The binder, a nanobody, covers a surface of a bacterial plasmid stabilization protein where helices lie beside a strand and a stretch of loop. This surface mixes hydrophobic side chains with polar and charged ones.

Target sequence: MNSSENSTYKVQLLAQPRSYLKRVDRATQKRIATAIEAISANPVSGPNIKPLRGFTQKYRYRVGDIRIIYNVKIEERLIIIEVIGPRGDVYKK

Starting nanobody sequence: QLQLVESGGGLVQAGGSMRLSCAASREILFMTMGWHRQAPGKQRELVAKISGGRINYADSVKGRFTISRDNTKNTVYLQMNSLKVEDTAVYYCAAYTLLDNKQYWGQGTQVTVSS

Computed backbone of the complex, before any changes:
């Protein structure tokens, strides 16, 4: 009973990722766009994907020195991009 | 602010072909883009959409219409082949961008298919 028009996950960006993308250069935007497309097609496995310890639905995707932290809501087929930024900056202590 | 400008509509004989273009005023990264149409007296309906490498078509146009995009020109195209009179409608370009979670529409372009 899925009324979705494709089989990939729907993606939403929280405020920090949107602000980050507006500040980075075009080359970096393209790299992140490619990464988000890859995440939406297969969010839980791949050479750049690792699950976050202590979380059952959070993952990180690696793009060079950049990390994308996202939550996967499997039943809703929804991915929420929570943080994008340099390694080390994407976590609060 | 995103602006969408359609072009390429007009009059064509049934069985003919036509290509629509939609130029965006900004880079189309992070966008789902597509085409909708509204025939006289009918509801607006999705014709085709493209998000990354994923493409969806309405059943009524499969095999006849092809959507494509050129990120270097910030433009999406709709190639319409084997046109039928029932394809007559105003065609609207639409874009949904993750950068502000908003849907944007073009002004529309008339496509008229005569028998």
């Amino acid at each position: 009973m899925n009324s979705s028009e494709n089989s990939t996950y729907k993606v939403q960006l929280l405020a920090q990722p949107r602000s980050y993308l507006k500040r980075v250069d075009r080359a970096t935007q393209k790299r992140i766009a490619t990464a988000i497309e890859a995440i939406s097609a297969n969010p839980v496995s791949g050479p750049n994907i690792k699950p976050l310890r202590g979380f059952t639905q959070k993952y990180r995707y690696r793009v060079g020195d950049i990390r994308i932290i996202y939550n996967v809501k499997i039943e809703e087929r929804l991915i929420i991009i929570e943080v994008i930024g340099p390694r080390g900056d994407v976590y609060k202590k | 602010q995103l602006q969408l400008v359609e072009s390429g509509g007009g009059l064509v004989q049934a069985g003919g072909s036509m290509r629509l273009s939609c130029a965006a005023s900004r880079e189309i990264l992070f966008m789902t883009m597509g085409w909708h149409r509204q025939a006289p007296g009918k509801q607006r309906e999705l014709v085709a959409k493209i998000s990354g490498g994923r493409i969806n078509y309405a059943d009524s146009v499969k095999g006849r219409f092809t959507i494509s995009r050129d990120n270097t020109k910030n433009t999406v195209y709709l190639q319409m082949n084997s046109l039928k009179v029932e394809d007559t409608a105003v065609y609207y370009c639409a874009a949904y961008t993750l950068l502000d979670n908003k849907q944007y529409w073009g002004q529309g372009t008339q496509v008229t298919v005569s028998s």

All structures and outcomes here come from computational prediction, not from laboratory measurement. Each round mutates the parent sequence, meaning the best design so far, and is judged against it. Residues are numbered sequentially along each chain, not by an antibody scheme.

## Round 1: Lys49His

Lys49His, in CDR2, has a neutral predicted effect. Lysine forms a salt bridge with target Glu5, whereas histidine finds no lasting partner, and binder Leu29 also slips off target Ala33. The salt bridge appears dispensable, and the starting design remains the parent sequence.

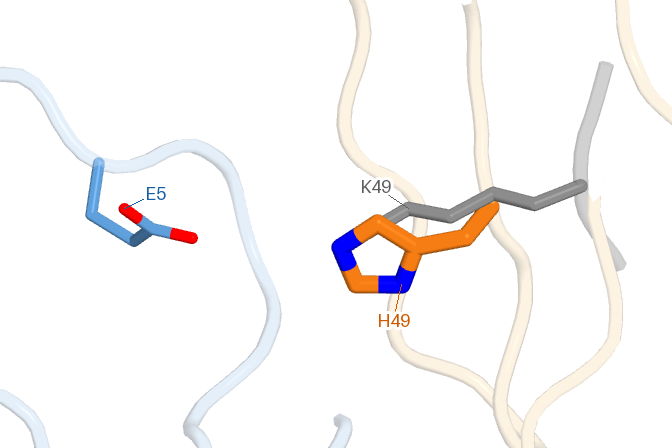
Lys49His is shown near target Glu5, with the old side chain gray, the new one orange and the target residue blue. Each close-up shows one of several predicted models, with close polar atoms joined by dashes; the text counts only contacts that most of the models share.

## Round 2: Phe30Lys

With Phe30Lys in CDR1, the modelled interface deteriorates. The parent's ring nestles among target Leu21, Gln29, Ile32, Ala33 and Ile36, while the variant cannot be placed reliably. This largely nonpolar patch probably offers lysine little compensation for burying its charge.

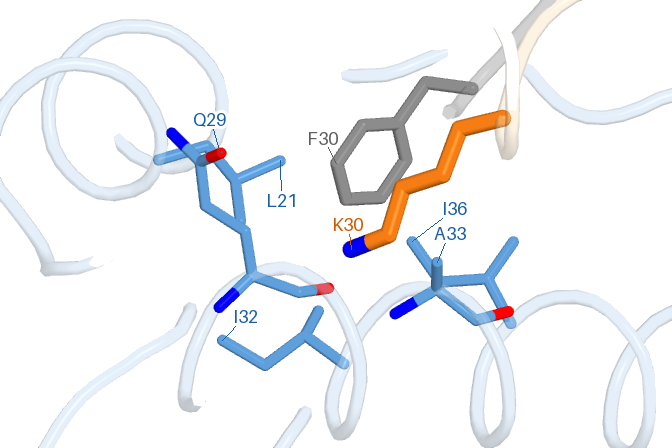
Phe30Lys is overlaid on the parent's pose among target Leu21, Gln29, Ile32, Ala33 and Ile36.

## Round 3: Phe30Asp/Leu98Asp

Phe30Asp/Leu98Asp gives a predicted loss. Besides removing the same ring, it replaces a CDR3 leucine that rests on the target's strand at Val11 and Leu13. No dependable binding mode emerges. Short, charged aspartates plausibly suit neither patch, though their effects cannot be separated.

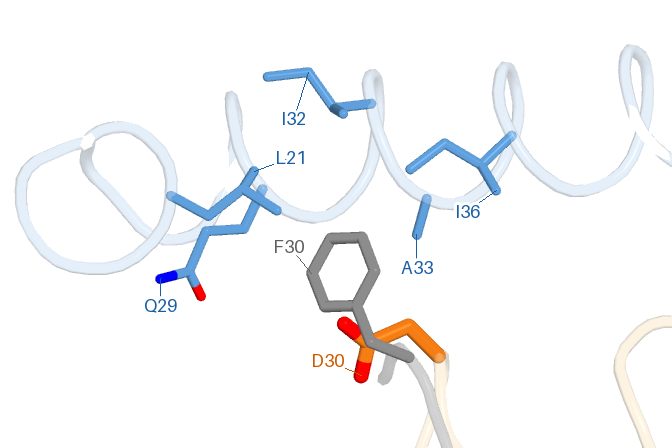
Phe30Asp is superimposed on the parent's pose near target Leu21, Ile32 and Ile36.

## Round 4: Asn56Glu

Asn56Glu, in CDR2, leaves the prediction essentially unchanged and is not kept. Asparagine grazes target Glu5 and Asn6, and glutamate grazes only Asn6. Binder Leu99 gains a backbone hydrogen bond to target Arg18, while binder Leu29 leaves target Ala33. Position 56 seems peripheral enough to tolerate a charge.

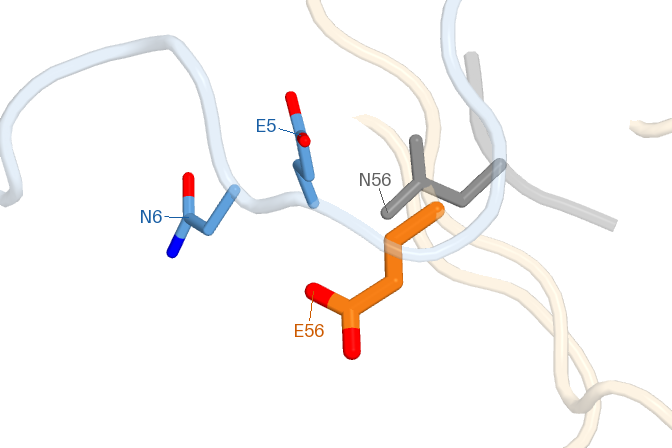
Asn56Glu appears beside target Glu5 and Asn6.

## Round 5: Asn101Leu

The predicted effect of Asn101Leu is negative. This CDR3 asparagine only brushes target Leu13 and Arg18, yet the variant's placement becomes uncertain. Such light contacts do not explain the result.

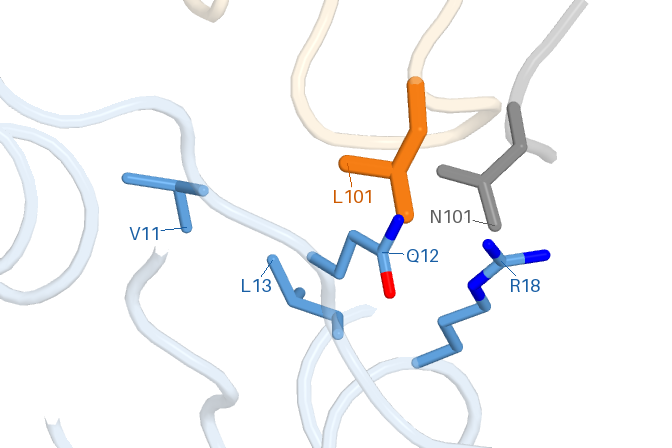
Asn101Leu is drawn with target Val11, Gln12, Leu13 and Arg18.

## Round 6: Asn56Pro/Leu99Ser

The Asn56Pro/Leu99Ser variant is expected to be a weaker binder. In the parent, CDR3's Leu99 lies against target Leu21, while Asn56 hardly reaches the target. The variant has no trustworthy pose. Serine removes hydrophobic bulk and proline restricts the backbone, so either could be responsible.

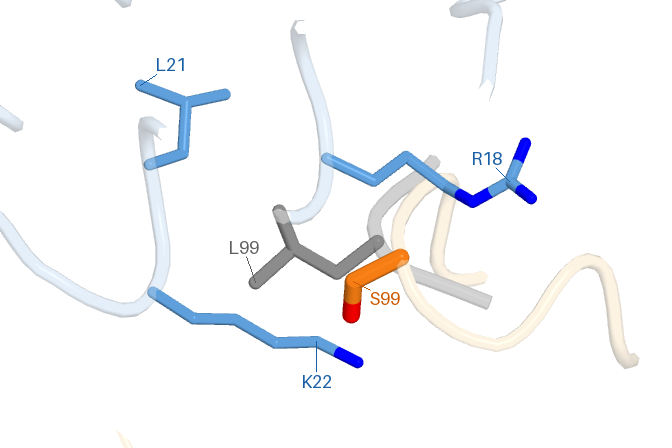
Leu99Ser is laid onto the parent's pose beside target Arg18, Leu21 and Lys22.

## Round 7: Leu29Asn/Phe30Tyr

Leu29Asn/Phe30Tyr brings a predicted loss. Binder Leu29 normally leans on target Gln29, Lys30 and Ala33, adjoining the patch under binder Phe30. The new contacts are unresolved, but both mutations add polarity where CDR1 seems to depend on nonpolar packing.

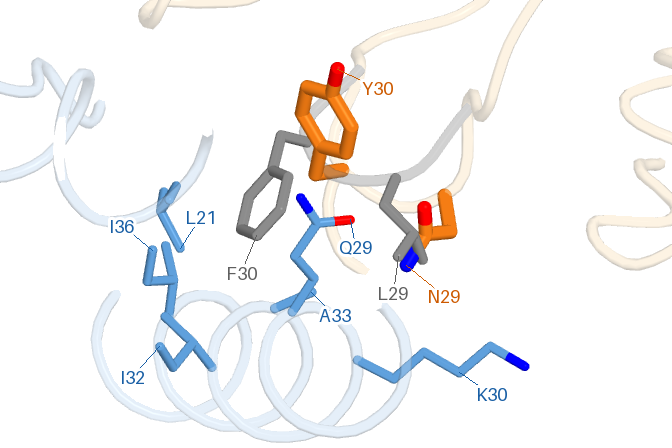
Leu29Asn/Phe30Tyr is overlaid on the parent's pose near target Leu21, Gln29, Lys30, Ala33 and Ile36.

## Round 8: Gly52Ser/Asn101Phe

The modelled interface deteriorates with Gly52Ser/Asn101Phe. In the parent, CDR2's Gly52 skims target Glu37, and Asn101 skims target Leu13 and Arg18. The variant finds no convincing fit. Both replacements are larger, so crowding is possible, but the contacts establish no cause.

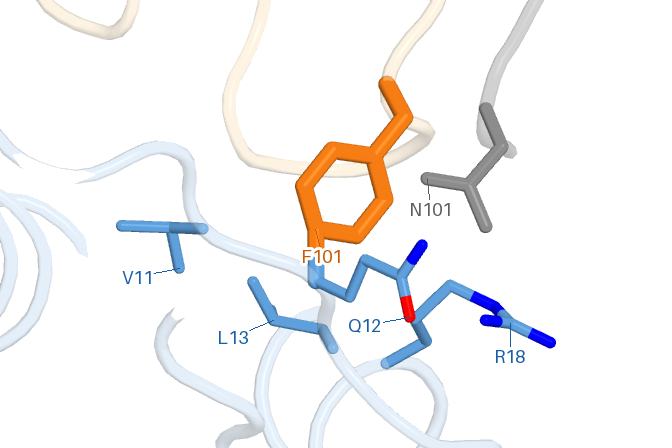
Asn101Phe is shown with target Val11, Gln12, Leu13 and Arg18.

## Round 9: Leu29Gln/Asn56Phe

For Leu29Gln/Asn56Phe, the predicted effect is negative. The complex is too uncertain to tell whether glutamine keeps leucine's contacts with target Gln29, Lys30 and Ala33. A polar amide may suit this helical surface poorly, although the bulky ring at binder position 56 could also matter.

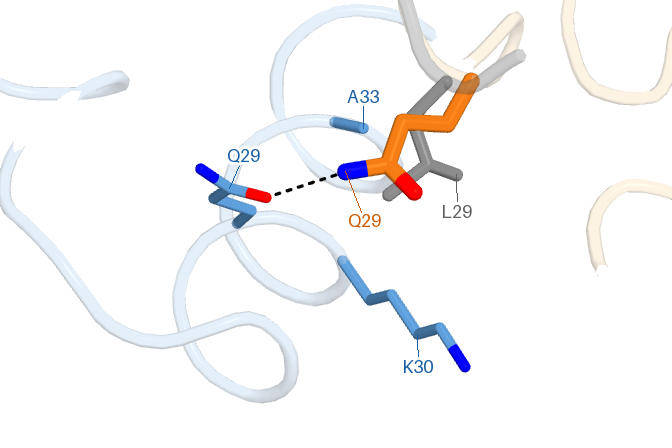
Leu29Gln appears beside target Gln29, Lys30 and Ala33.

## Round 10: Phe30Tyr

Phe30Tyr alone is expected to give a weaker binder, so the starting design is still the parent sequence. Merely adding a hydroxyl leaves the nanobody without a reliable placement. As with lysine, the patch around target Leu21, Ala33 and Ile36 seems to disfavor a polar group. This mutation could have been enough to cause the loss in round 7.

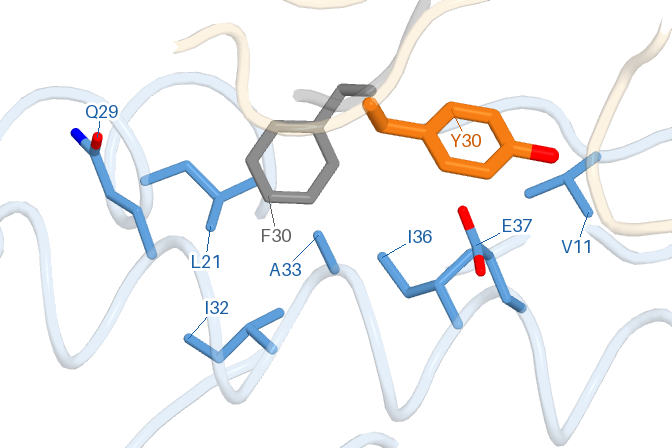
Phe30Tyr is drawn among target residues including Leu21, Ala33, Ile36 and Glu37.

## Round 11: Gly53Ala/Arg54Tyr

Gly53Ala/Arg54Tyr, in CDR2, yields a predicted gain and becomes the parent sequence. Arginine touches target Thr8 and hydrogen-bonds to Ser40. Tyrosine gives up that bond but spreads across Thr8, Glu37, Ala38 and Ala41. Alanine just reaches target Glu37, where glycine has no persistent contact.

Elsewhere, binder Asn56 meets target Ser7, binder Leu98 reaches target Ile36, and binder Tyr96 hydrogen-bonds to the backbone of target Val11. Binder Glu27 loses its packing against target Arg26 but keeps their salt bridge. Broader packing may explain the gain, though neither mutation can be credited alone.

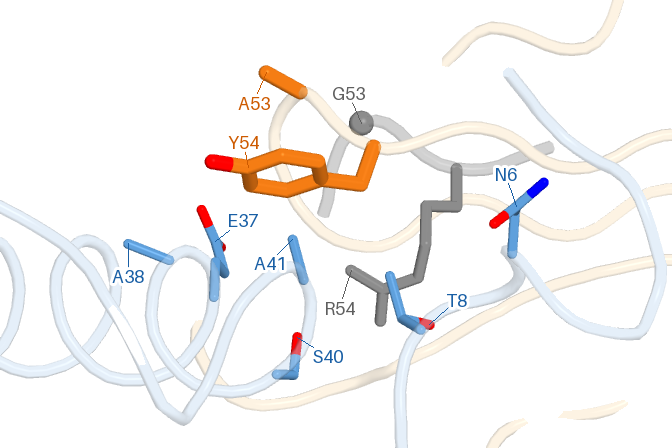
Gly53Ala/Arg54Tyr is shown with target Thr8, Glu37, Ala38, Ser40 and Ala41.

## Round 12: Glu27Asp/Leu98Asp

Glu27Asp/Leu98Asp produces a large predicted loss. In the parent, CDR1's Glu27 pairs with target Arg26, and Leu98 covers target Val11, Leu13 and Ile36. The variant's arrangement is unresolved. A shorter acid may struggle to reach the arginine, and a charge on the hydrophobic patch is probably costly.

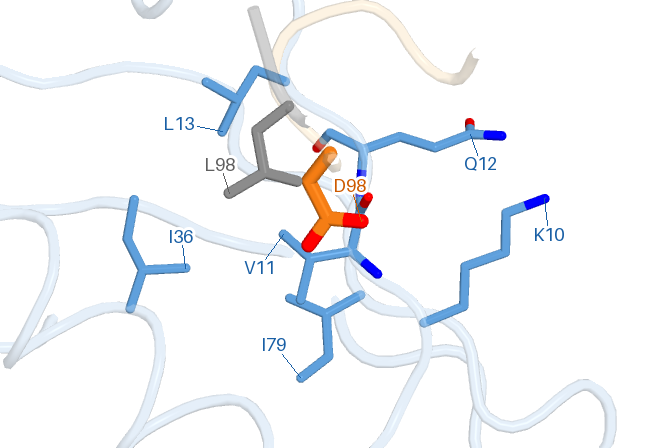
Leu98Asp is superimposed on the parent's pose near target Val11, Leu13 and Ile36.

## Round 13: Ser51Tyr

With Ser51Tyr, the modelled interface improves greatly, and the mutation is carried forward. This CDR2 serine scarcely reaches target Glu37, whereas tyrosine lies against Val11, Ile36 and Glu37. The ring probably fills space between the target's strand and helix that serine leaves empty.

The nanobody also shifts. Its Glu27 gains a salt bridge with target Lys30, its Leu29 moves from target Ala33 to Arg26, and its Tyr54 leaves target Glu37 and Ala41. The gain comes even though binder Arg26 approaches the like-charged Arg26 of the target.

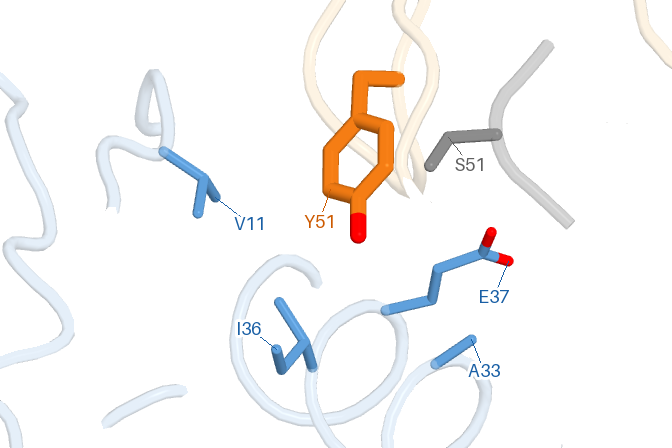
Ser51Tyr appears with target Val11, Ala33, Ile36 and Glu37.

## Round 14: Thr97Asp/Asn101Leu

The predicted effect of Thr97Asp/Asn101Leu is positive, and both CDR3 mutations join the parent sequence. Position 97 has no stable target contact before or after. Asn101 has none in this parent either, but leucine settles against target Arg18, plausibly along its hydrocarbon stem. The two Arg26 side chains separate, binder Leu29 returns from target Arg26 to Ala33, and binder Phe30 loses target Ile32.

Asn101Leu alone is unfavorable in round 5, so its effect apparently depends on context: the altered CDR2, the shifted pose or the accompanying Asp97.

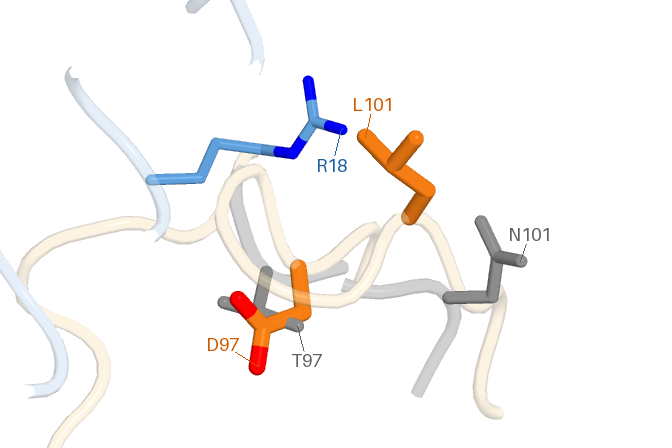
Thr97Asp/Asn101Leu is drawn with target Arg18.

## Round 15: Ala53Ser/Tyr54Asp

The Ala53Ser/Tyr54Asp variant is expected to be a much weaker binder. In the current parent, Ala53 makes a backbone hydrogen bond to target Ser40 and rests on Ala41, while binder Tyr54 covers target Thr8, Tyr9 and Lys10. Serine only grazes Thr8, and aspartate only Thr8 and Tyr9. The hydrogen bond from framework Asn71 to target Glu37 also disappears. Together, the polar replacements seem to loosen this side of the interface.

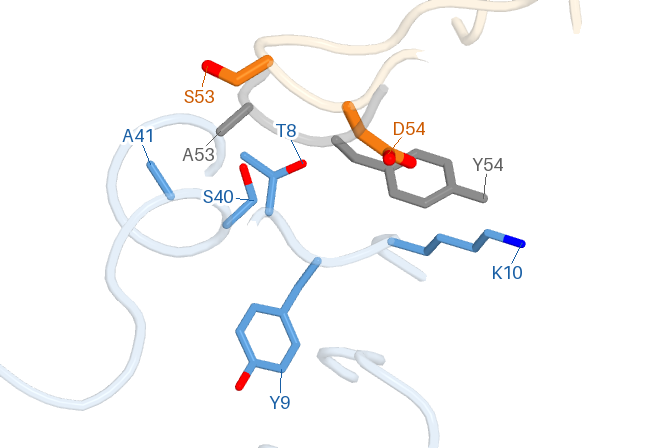
Ala53Ser/Tyr54Asp is shown beside target Thr8, Tyr9, Lys10, Ser40 and Ala41.

## Round 16: Tyr51Gln/Leu98Gln

Tyr51Gln/Leu98Gln results in a predicted loss. Binder Gln51 still touches target Val11 and adds a hydrogen bond to its backbone, but lacks tyrosine's contact with Ile36. Binder Gln98 merely brushes target Val11, Leu13 and Arg18, where leucine packs against Leu13.

Binder Ala53 also releases target Ser40 and Ala41, and binder Tyr54 leaves target Thr8. New contacts, from binder Leu29 to target Gln29 and through a backbone hydrogen bond from binder Leu99 to target Lys22, apparently cannot repay the lost packing.

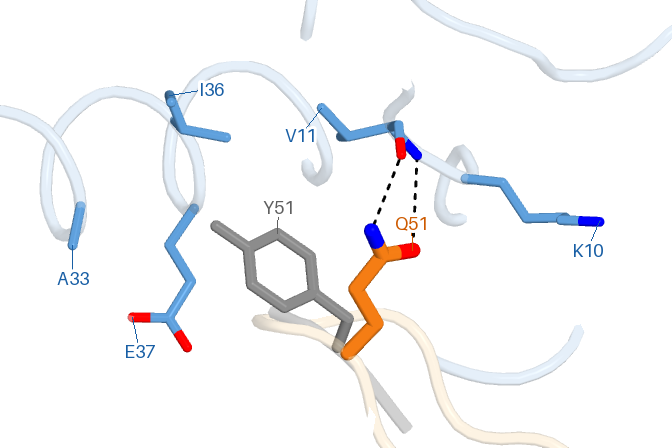
Tyr51Gln appears among target Lys10, Val11, Ala33, Ile36 and Glu37.

## Round 17: Gly52His

Under Gly52His, the modelled interface deteriorates sharply. Glycine lightly touches target Glu37 and Ser40. Histidine presses against Glu37, but its neighbors lose ground: Tyr51 parts from target Ile36, and Ala53 from target Ser40 and Ala41. A side chain here probably keeps CDR2 from lying close to the helix, which would also fit round 8.

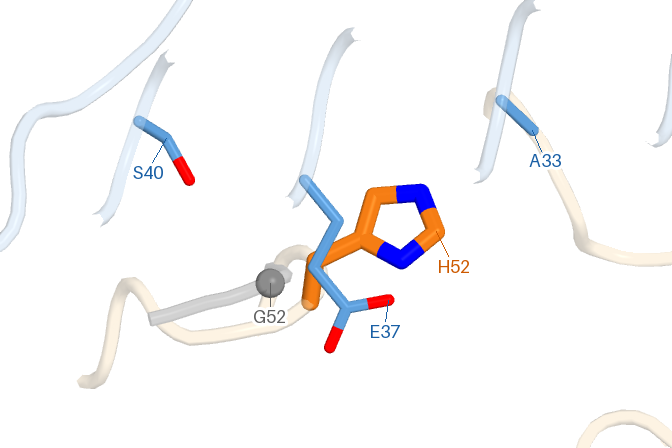
Gly52His is drawn with target Ala33, Glu37 and Ser40.

## Round 18: Leu29Arg/Tyr54Phe

Leu29Arg/Tyr54Phe has a strongly negative predicted effect. The parent's Leu29 sits on target Lys30 and Ala33, and its Tyr54 on target Thr8, Tyr9 and Lys10. No credible complex emerges for the variant. Arginine may be repelled by target Lys30 and Arg26, but a cost from losing the tyrosine hydroxyl cannot be excluded.

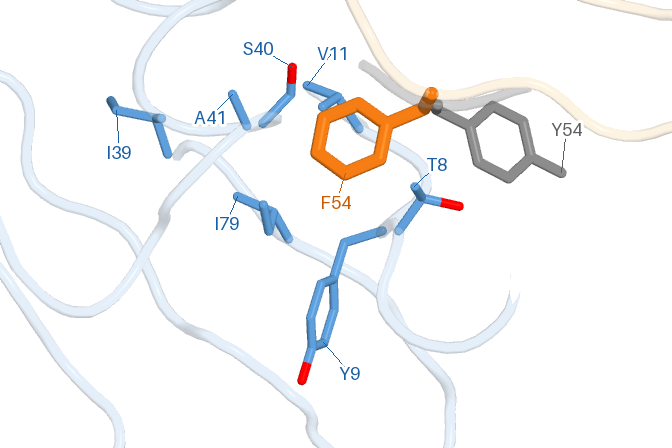
Tyr54Phe is laid onto the parent's pose near target Thr8, Tyr9, Val11, Ser40 and Ala41.

## The resulting design

The best design overall comes from round 14 and carries Ser51Tyr/Gly53Ala/Arg54Tyr/Thr97Asp/Asn101Leu. Its interface is modelled with confidence, and it is expected to be a much stronger binder than the start.

Final nanobody sequence: QLQLVESGGGLVQAGGSMRLSCAASREILFMTMGWHRQAPGKQRELVAKIYGAYINYADSVKGRFTISRDNTKNTVYLQMNSLKVEDTAVYYCAAYDLLDLKQYWGQGTQVTVSS

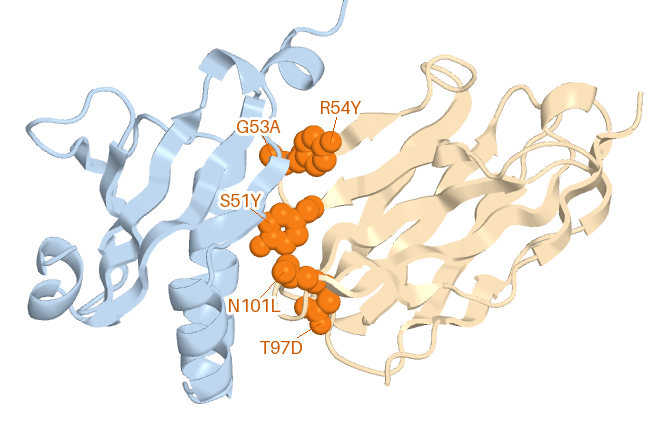
The whole final complex shows the target in pale blue, the binder in pale orange and the side chains that differ from the start as orange spheres.

The predictions favor hydrophobic and aromatic packing from all three binding loops. In CDR1, that means phenylalanine at position 30 against target Leu21, Gln29 and Ala33, with leucine at 29 beside it and Glu27 pairing with target Arg26 and Lys30.

In CDR2, the clearest preference is for tyrosine at 51, spanning target Val11 and Ile36, followed by glycine at 52. Small Ala53 against target Ser40 and Ala41, and aromatic Tyr54 over target Thr8 to Lys10, are supported as a pair. Framework Asn71 adds a hydrogen bond to target Glu37.

In CDR3, leucines at 98, 99 and 101 cover target Leu13, Arg18 and Leu21, although Leu101 is favored only alongside Asp97 and the altered CDR2.

The predictions argue against bulk at binder position 52 and against polarity at 30, even a single hydroxyl. Polar or charged replacements at 29, 98 and 99 also look unfavorable, though that evidence comes from combined mutations. Overall, the modelled target rewards closely fitting nonpolar surfaces, and an extra hydrogen bond is unlikely to make up for losing them.